Side-chain substitutions in a minibinder against a septum formation-related domain

How can a small helical protein hold on to a surface where acidic groups lie among aromatic rings? Covering a ring sheds water favorably, but covering a carboxylate is costly unless a polar partner takes the water's place. That was the problem posed by this site on a septum formation-related domain-containing protein from Actinomycetes. All the structures and binding outcomes here were computed, and none came from an experiment.

The target sequence was: MKNIMARRVLAAGFAIAAATTLAACGEDEPTRDADNKITESGEARADAIEVGDCVNEPDGTEFTSVSAVPCDESHDYEIIHEFELDGDEYDEDAIFTQAEETCVDEFETFAGISYDESVLDWDVFYPNDVAWDSGDHSAKCIIFDTEGPVEGSLEGAAR

The starting binder, 75 residues in three helices, was: MSEWEAQILALRILPRILEKEREGMTVAERKERLRELKEEFREALREELKRSPPGERREVYLRVLERFRRRAEAQ

The predicted pose of the binder on its target:
Amino acid sequence: MKNIMARRVLAAGFAIAAATTLAACGEDEPTRDADNKITESGEARADAIEVGDCVNEPDGTEFTSVSAVPCDESHDYEIIHEFELDGDEYDEDAIFTQAEETCVDEFETFAGISYDESVLDWDVFYPNDVAWDSGDHSAKCIIFDTEGPVEGSLEGAAR
Amino acid sequence: MSEWEAQILALRILPRILEKEREGMTVAERKERLRELKEEFREALREELKRSPPGERREVYLRVLERFRRRAEAQ
Repeated sequence: MKNIMARRVLAAGFAIAAATTLAACGEDEPTRDADNKITESGEARADAIEVGDCVNEPDGTEFTSVSAVPCDESHDYEIIHEFELDGDEYDEDAIFTQAEETCVDEFETFAGISYDESVLDWDVFYPNDVAWDSGDHSAKCIIFDTEGPVEGSLEGAAR
Repeated sequence: MSEWEAQILALRILPRILEKEREGMTVAERKERLRELKEEFREALREELKRSPPGERREVYLRVLERFRRRAEAQ
């Protein structure tokens, strides 16, 4: 049946040791594995969220972070791509034009179905004018289901 | 710092506002209406930020979002 149970390894001590020591005090950050995938939920600043991460909406109205969760758990949004915004001046209309071109193409690649045919949706997370003026010109494409949170990555979902 | 945490909140709330407006939309209709609502939200945000002291972007965002929530409920 299970190979591991035949070894009778009392990994109970190892499991305790594998209980992360990172963290303790005020450490609400997510835990990542060697492939940089989130394995235990935590609070992360928006600028620490990476392509492949899954997140839930901020709690309440006081937020400096988002809840980052393993993608096999219930989540609102999945980060599918990150790109640099063009332009010399902060211009939200230009940002959304670039995002539509980029994120719609990345949606199709990621989900395995075109945006127009899909029941899923996309959007873009982008810097505000203060962050832009300080040099942050990066935007993140997200994928989500307008009907509510999902479990599991939407990669290849083709729906 | 980026304000996109507040953008995440808007993405959650705006679909709920849309659900109250009309039942029975096709997926395509819902997606188009949501896109229009997001554009309206962004324009409203831009206009309010012009009138606001620097450093109040989060509070402006939440006020504009609440205004949109109330508008959908008034139907």

Each mutant carried one substitution and was compared with the reference, meaning the best design up to that point.

The first mutant changed K to Y at position 38, in the binder's second helix, where the lysine formed a salt bridge with target D123. It was predicted to bind worse. No reliable pose emerged, but a neutral ring could not have kept that charge pairing, which was a plausible cause.

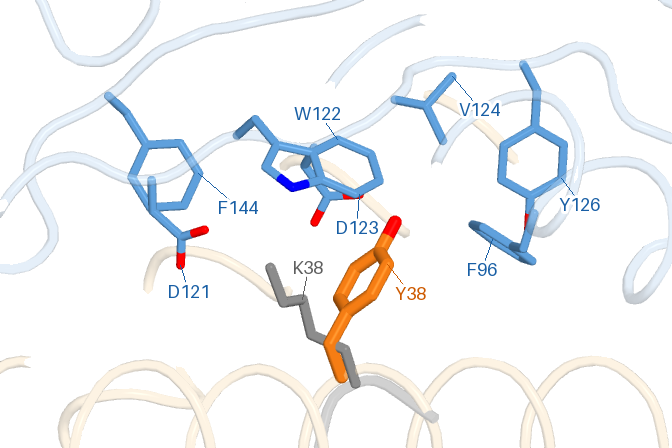
Binder K38Y overlaid on the reference pose, with the old side chain gray, the new one orange, and target residues, including W122 and D123, blue. Each close-up shows one of several predicted models, with close polar atoms joined by dashes; only those that persist from model to model count as bonds in the text.

In the first helix, I to W at position 8 replaced a side chain resting against target E57, P58, V66, Y77 and F125. Predicted binding was essentially unchanged. The tryptophan kept V66, Y77 and F125 and reached target V55, while leaving E57 and P58. The patch seemed to accept a larger hydrophobic group without rewarding it, and isoleucine stayed.

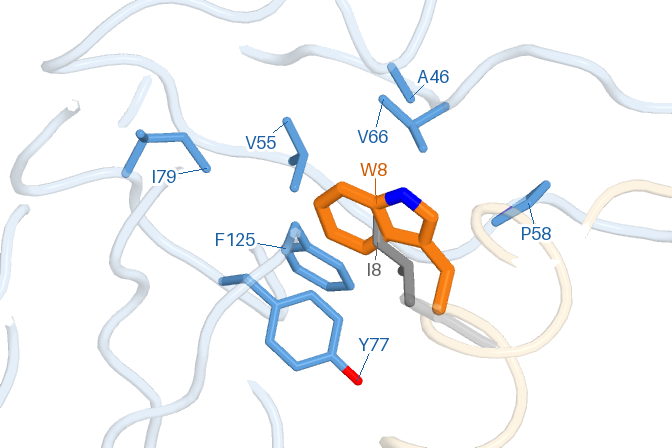
Binder I8W among target V55, V66, Y77 and F125.

Next came R to D at position 30, in the second helix. The arginine lay against target T146 and paired with E147. This substitution was expected to reduce affinity. The mutant's placement was uncertain, though exchanging a positive charge for a negative one beside a glutamate probably turned attraction into repulsion.

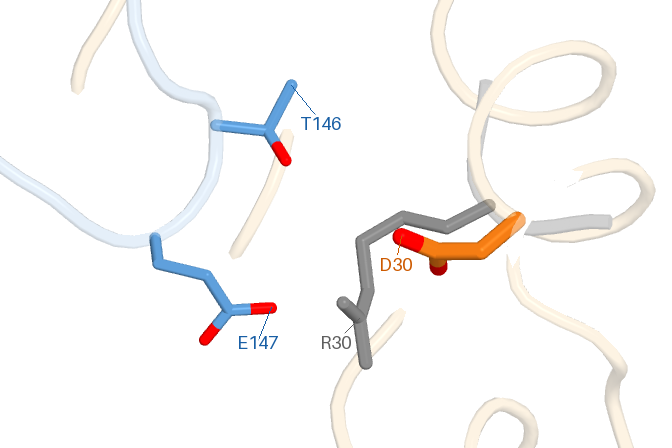
Binder R30D overlaid on the reference pose, beside target T146 and E147.

One turn earlier on that helix, V to F at position 27 altered a residue in contact with target V119. The mutant came out behind in the prediction, with no well-defined binding arrangement. Both side chains were hydrophobic, so the size or shape of the ring was the likelier difficulty.

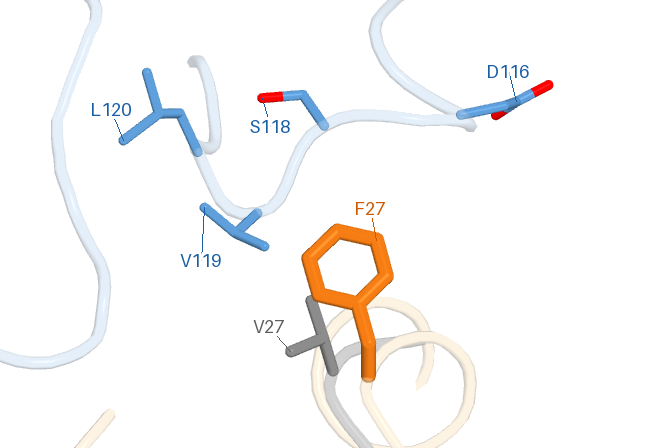
Binder V27F superimposed on the reference pose, near target S118, V119 and L120.

Back in the first helix, P to M at position 15 replaced a proline that only grazed target T146. This mutant was predicted to bind far better and became the reference. The methionine lay against target F144 and T146. Elsewhere, binder L11 traded target F125 for F144, binder E5 met target P58, and binder R22 paired with target E147. Two effects may have combined. Proline lacks the backbone NH that a helix uses for hydrogen bonding, so removing it probably relieved strain, and methionine offered a flexible, nonpolar chain long enough to reach the aromatic ring.

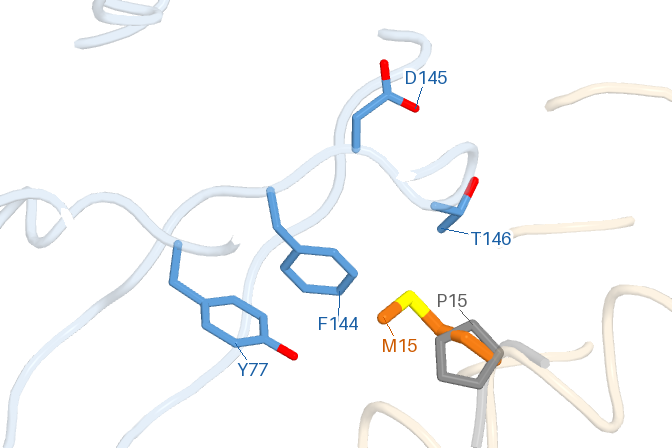
Binder P15M with target Y77, F144, D145 and T146.

With M15 in place, the next substitution was K to W at position 31, in the second helix. The lysine leaned on target Y115 and hydrogen-bonded to the backbone of Y115, S118 and L120. Predicted binding was greatly reduced, and the complex could not be modelled with confidence. A lysine's small ammonium tip can serve several carbonyl oxygens at once, which a bulky indole with a single NH was unlikely to match.

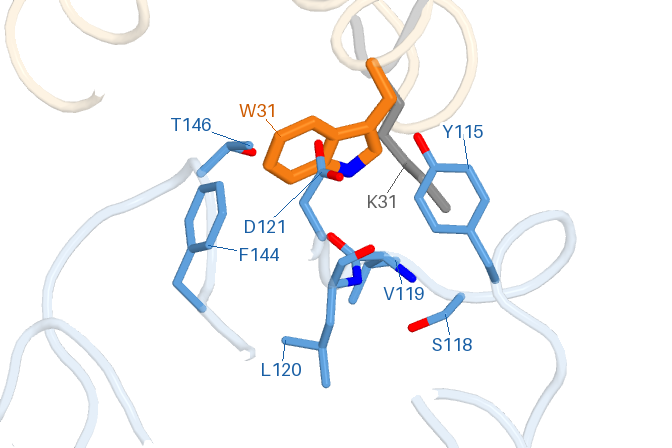
Binder K31W overlaid on the reference pose, by target Y115, S118 and L120.

L to Q at position 11 put an amide in the first helix, where leucine touched target Y77, D123 and F144. It was predicted to weaken binding. Glutamine retained both rings but lost D123, while binder M15 left target F144 and binder K38 lost a hydrogen bond to the backbone of target W122. A polar group was probably a poorer partner for these aromatic surfaces.

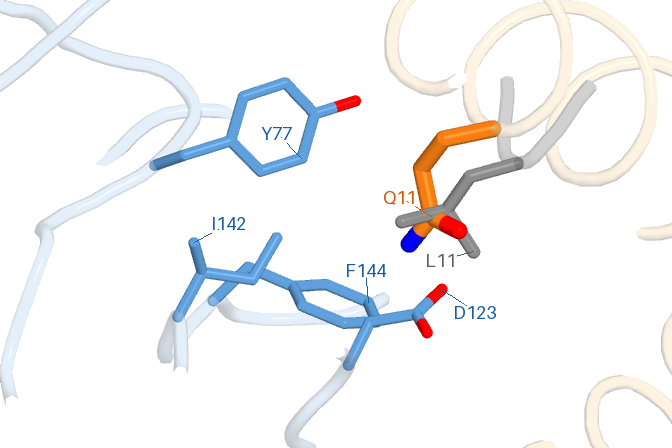
Binder L11Q amid target Y77, D123, I142 and F144.

Farther along the first helix, R to K at position 22 changed the residue paired with target E147. The prediction hardly moved, and arginine was retained. Lysine made the same salt bridge, as might be expected of another long, positive side chain.

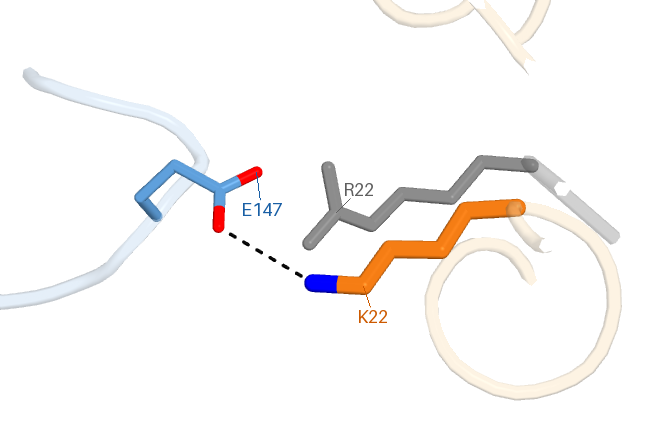
Binder R22K beside target E147.

K to A at position 38 shortened the lysine that, in this reference, both paired with target D123 and hydrogen-bonded to the backbone of W122. The mutant was predicted to bind far worse and had no dependable pose. Since alanine was too small to crowd anything, the result pointed to the loss of the lysine's own interactions.

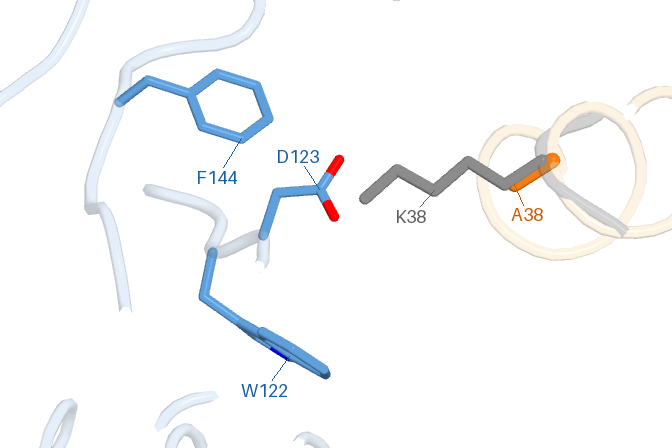
Binder K38A superimposed on the reference pose, with target W122, D123 and F144.

L to W at position 11 enlarged the side chain facing target Y77, D123 and F144. Predicted binding was reduced. Tryptophan kept the two rings and extended to target D76, G148 and P149, yet binder M15 again lost target F144, and binder K38 its bond to target W122. Glutamine had brought the same losses, suggesting that leucine suited this spot partly because it left room for its neighbors to make their contacts.

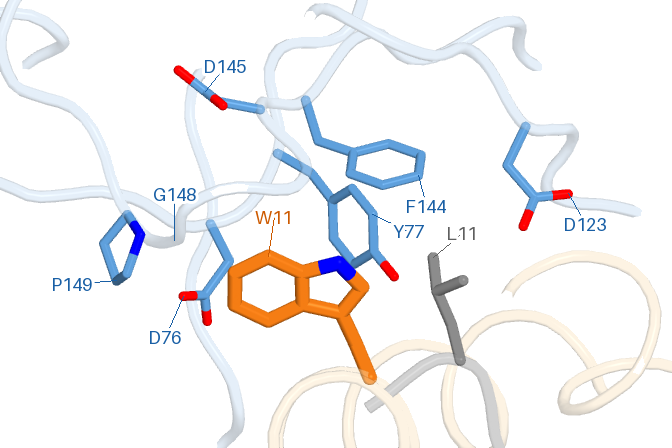
Binder L11W among target D76, Y77, F144, G148 and P149.

K to Y at position 38 was then made in the M15 background, replacing the partner of target W122 and D123. It came out far behind in the prediction. There was no trustworthy pose to inspect, but together with alanine it suggested that neither bulk nor a hydroxyl could stand in for the charged amine.

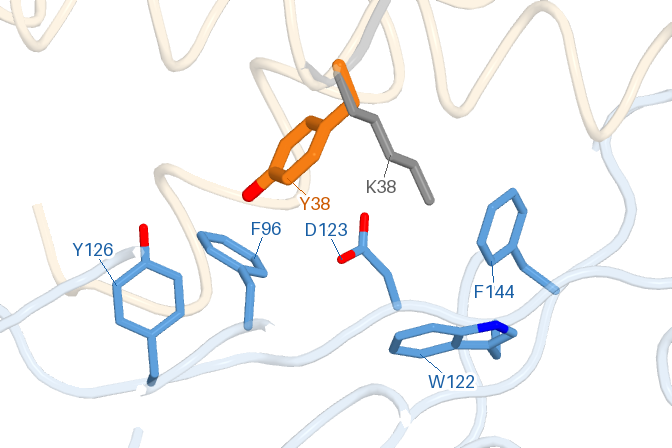
Binder K38Y overlaid on the reference pose, near target F96, W122 and D123.

In the first helix, R to Y at position 12 replaced an arginine that formed salt bridges with target E57 and D76. Predicted binding stayed about level, so the reference stood. Tyrosine still touched E57 without either bridge, and binder E3 and E5 gained hydrogen bonds to target N128 and the A46 backbone, respectively. Either the bridges were worth little or the other changes offset their loss.

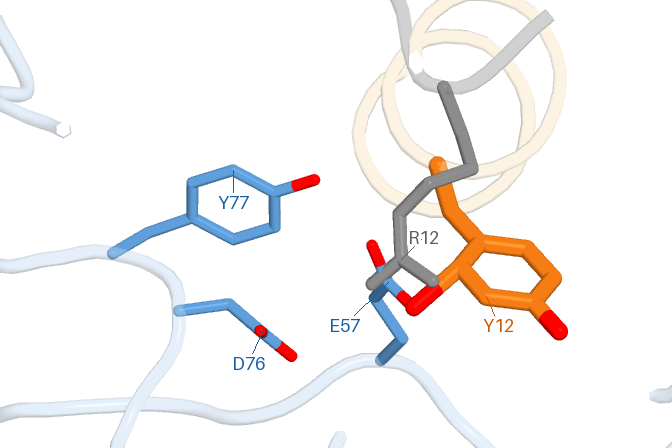
Binder R12Y with target E57, D76 and Y77.

V to I at position 27 added one carbon to the residue touching target V119. Expected affinity was about the same, and valine was kept. Isoleucine made the same contact. Set beside the phenylalanine mutant, this suggested room for a modest branched side chain but not for a large ring.

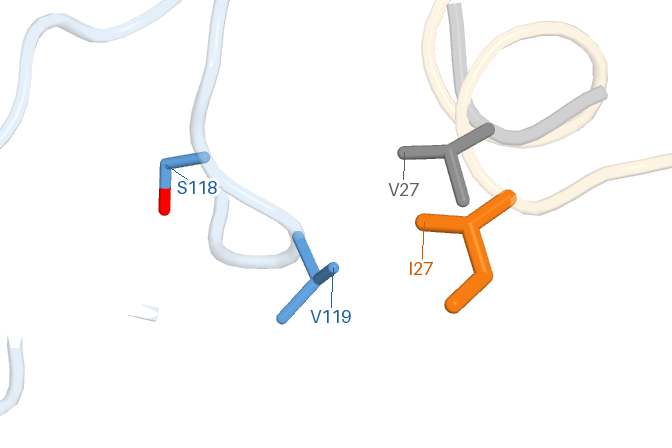
Binder V27I beside target S118 and V119.

L to H at position 9 changed a first-helix residue whose only partner was target F63. The substitution was expected to enhance affinity, and it was carried forward. Histidine kept F63, added contacts with target E57 and P58, and hydrogen-bonded to E57. Its polar ring probably suited a spot bordered by both an aromatic group and a carboxylate, where leucine could satisfy only the former.

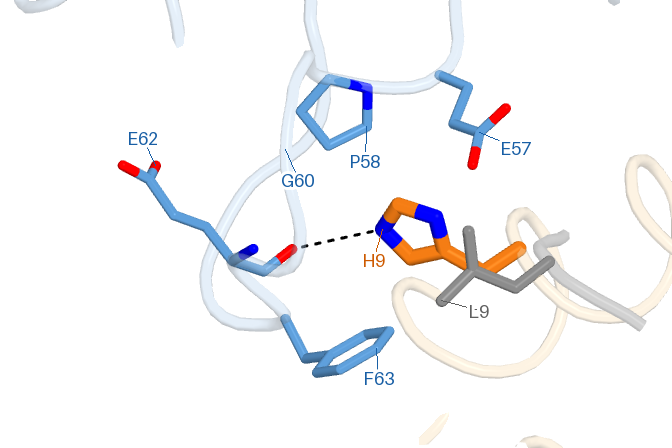
Binder L9H among target E57, P58, E62 and F63.

On that new reference, R to S at position 12 shortened a side chain that lay along target E57 and formed a salt bridge with it. Predicted binding was improved, and this mutant became the reference. Serine still touched E57 and hydrogen-bonded to target Y77 through both its side chain and its backbone. Meanwhile, binder R16 took up a salt bridge with target E57, and binder R30 gained a hydrogen bond to target T146. The small hydroxyl apparently added close polar contacts while a neighbor, one turn away, supplied the charge.

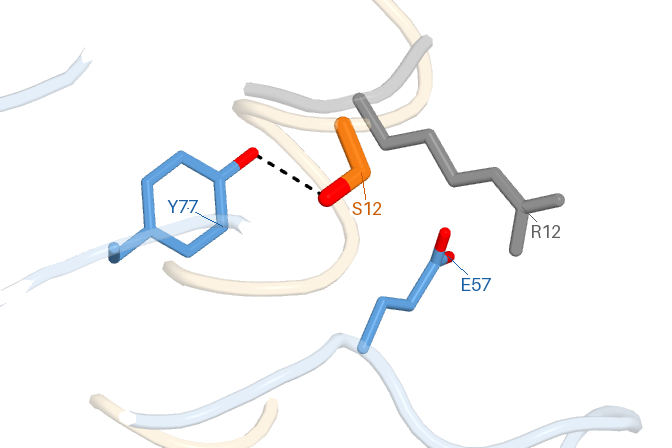
Binder R12S with target E57 and Y77.

H to K at position 9 replaced the histidine, which by now touched target E57, P58 and F63 and hydrogen-bonded to E57 and the backbone of E62. The two designs were roughly tied in the prediction, and histidine remained. Lysine kept F63, formed a salt bridge with E57 and bonded to the backbone of target P58 and G60. Either residue, it seemed, could combine packing with hydrogen-bond donation.

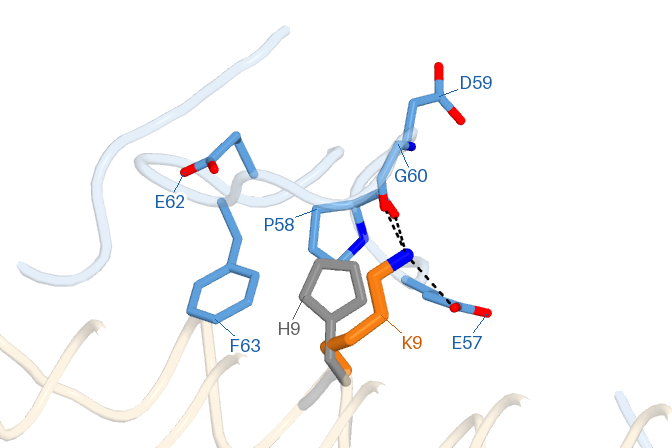
Binder H9K near target E57, P58, G60 and F63.

R to T at position 22 removed the charge that paired with target E147. Predicted binding was again little changed, leaving the reference as it was. Threonine made no consistent contact with the target, although binder L18 now touched target T146. The salt bridge appeared dispensable, perhaps because binder R30 also paired with that glutamate.

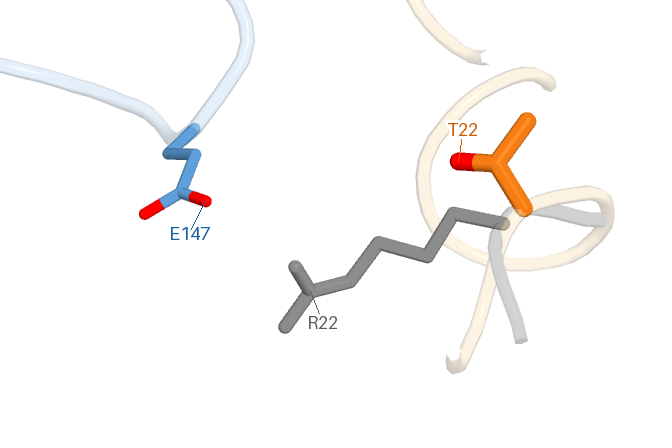
Binder R22T and target E147.

S to M at position 12 exchanged the serine that touched target E57 and hydrogen-bonded to Y77. This was predicted to weaken binding greatly. Methionine touched E57 but made neither bond to Y77, and hydrogen bonds from binder H9 to target E57 and from binder R30 to target T146 also disappeared. Size alone seemed an incomplete explanation, since arginine and tyrosine had been accommodated in earlier backgrounds. Unlike them, methionine had no strongly polar group to offer beside the carboxylate.

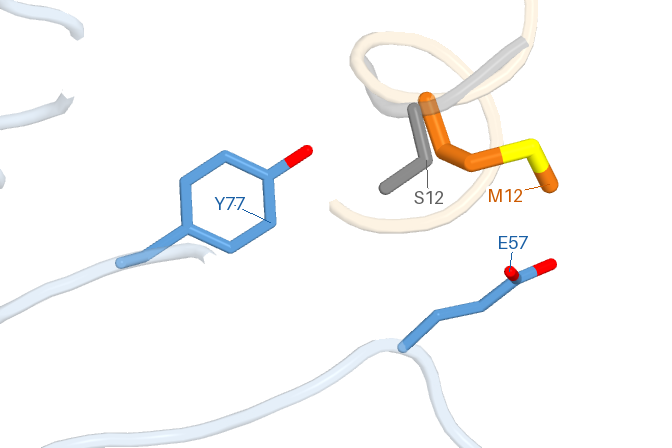
Binder S12M beside target E57 and Y77.

K to Y at position 38 was also made with H9 and S12 present, where the lysine still engaged target D123 and the W122 backbone. The mutant was predicted to bind far worse. The binder shifted on the target, and the tyrosine lay against target F96 instead. In the first helix, binder E3 lost target N128, and binder W4 lost target A46 and F125. Such distant losses suggested that the lysine helped to position the whole binder.

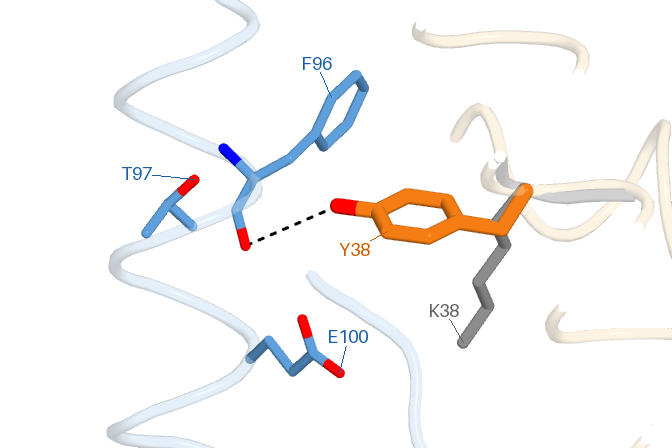
Binder K38Y with the reference binder overlaid on the mutant's pose, near target F96, T97 and E100.

The best design of the series combined P to M at position 15, L to H at position 9 and R to S at position 12. It was predicted to bind far better than the start, and its interface was modelled with confidence.

Its sequence was: MSEWEAQIHALSILMRILEKEREGMTVAERKERLRELKEEFREALREELKRSPPGERREVYLRVLERFRRRAEAQ

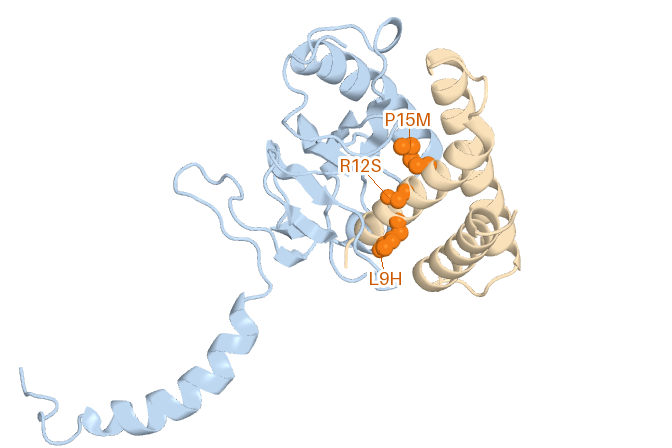
The whole final complex, with the target pale blue, the binder pale orange, and binder H9, S12 and M15 as orange spheres.

So what did this target want from a binder? Along the first helix, the predictions favored hydrophobic side chains over the target's aromatic rings: leucine at position 11 against Y77 and F144, and methionine at 15 against F144 and T146. Position 8 accepted isoleucine or tryptophan. Beside target E57 the preference turned polar, with histidine or lysine at binder position 9, and at 12 a serine able to hydrogen-bond to target Y77. Binder W4 and Q7 also lay against target F125 in the model, although neither was varied.

Along the second helix, the predictions favored precisely placed positive groups: binder R30 at target T146 and E147, binder K31 at the backbone of target Y115, S118 and L120, and binder K38 at target W122 and D123. Position 27 did equally well with valine or isoleucine, and the charge at 22 was optional. The changes to avoid, by the same predictions, were an acid at 30, tryptophan at 31, alanine or tyrosine at 38, phenylalanine at 27, glutamine or tryptophan at 11, methionine at 12 and proline at 15. Predicted binding was best when each side chain matched the chemistry directly opposite it and left its neighbors free to do the same.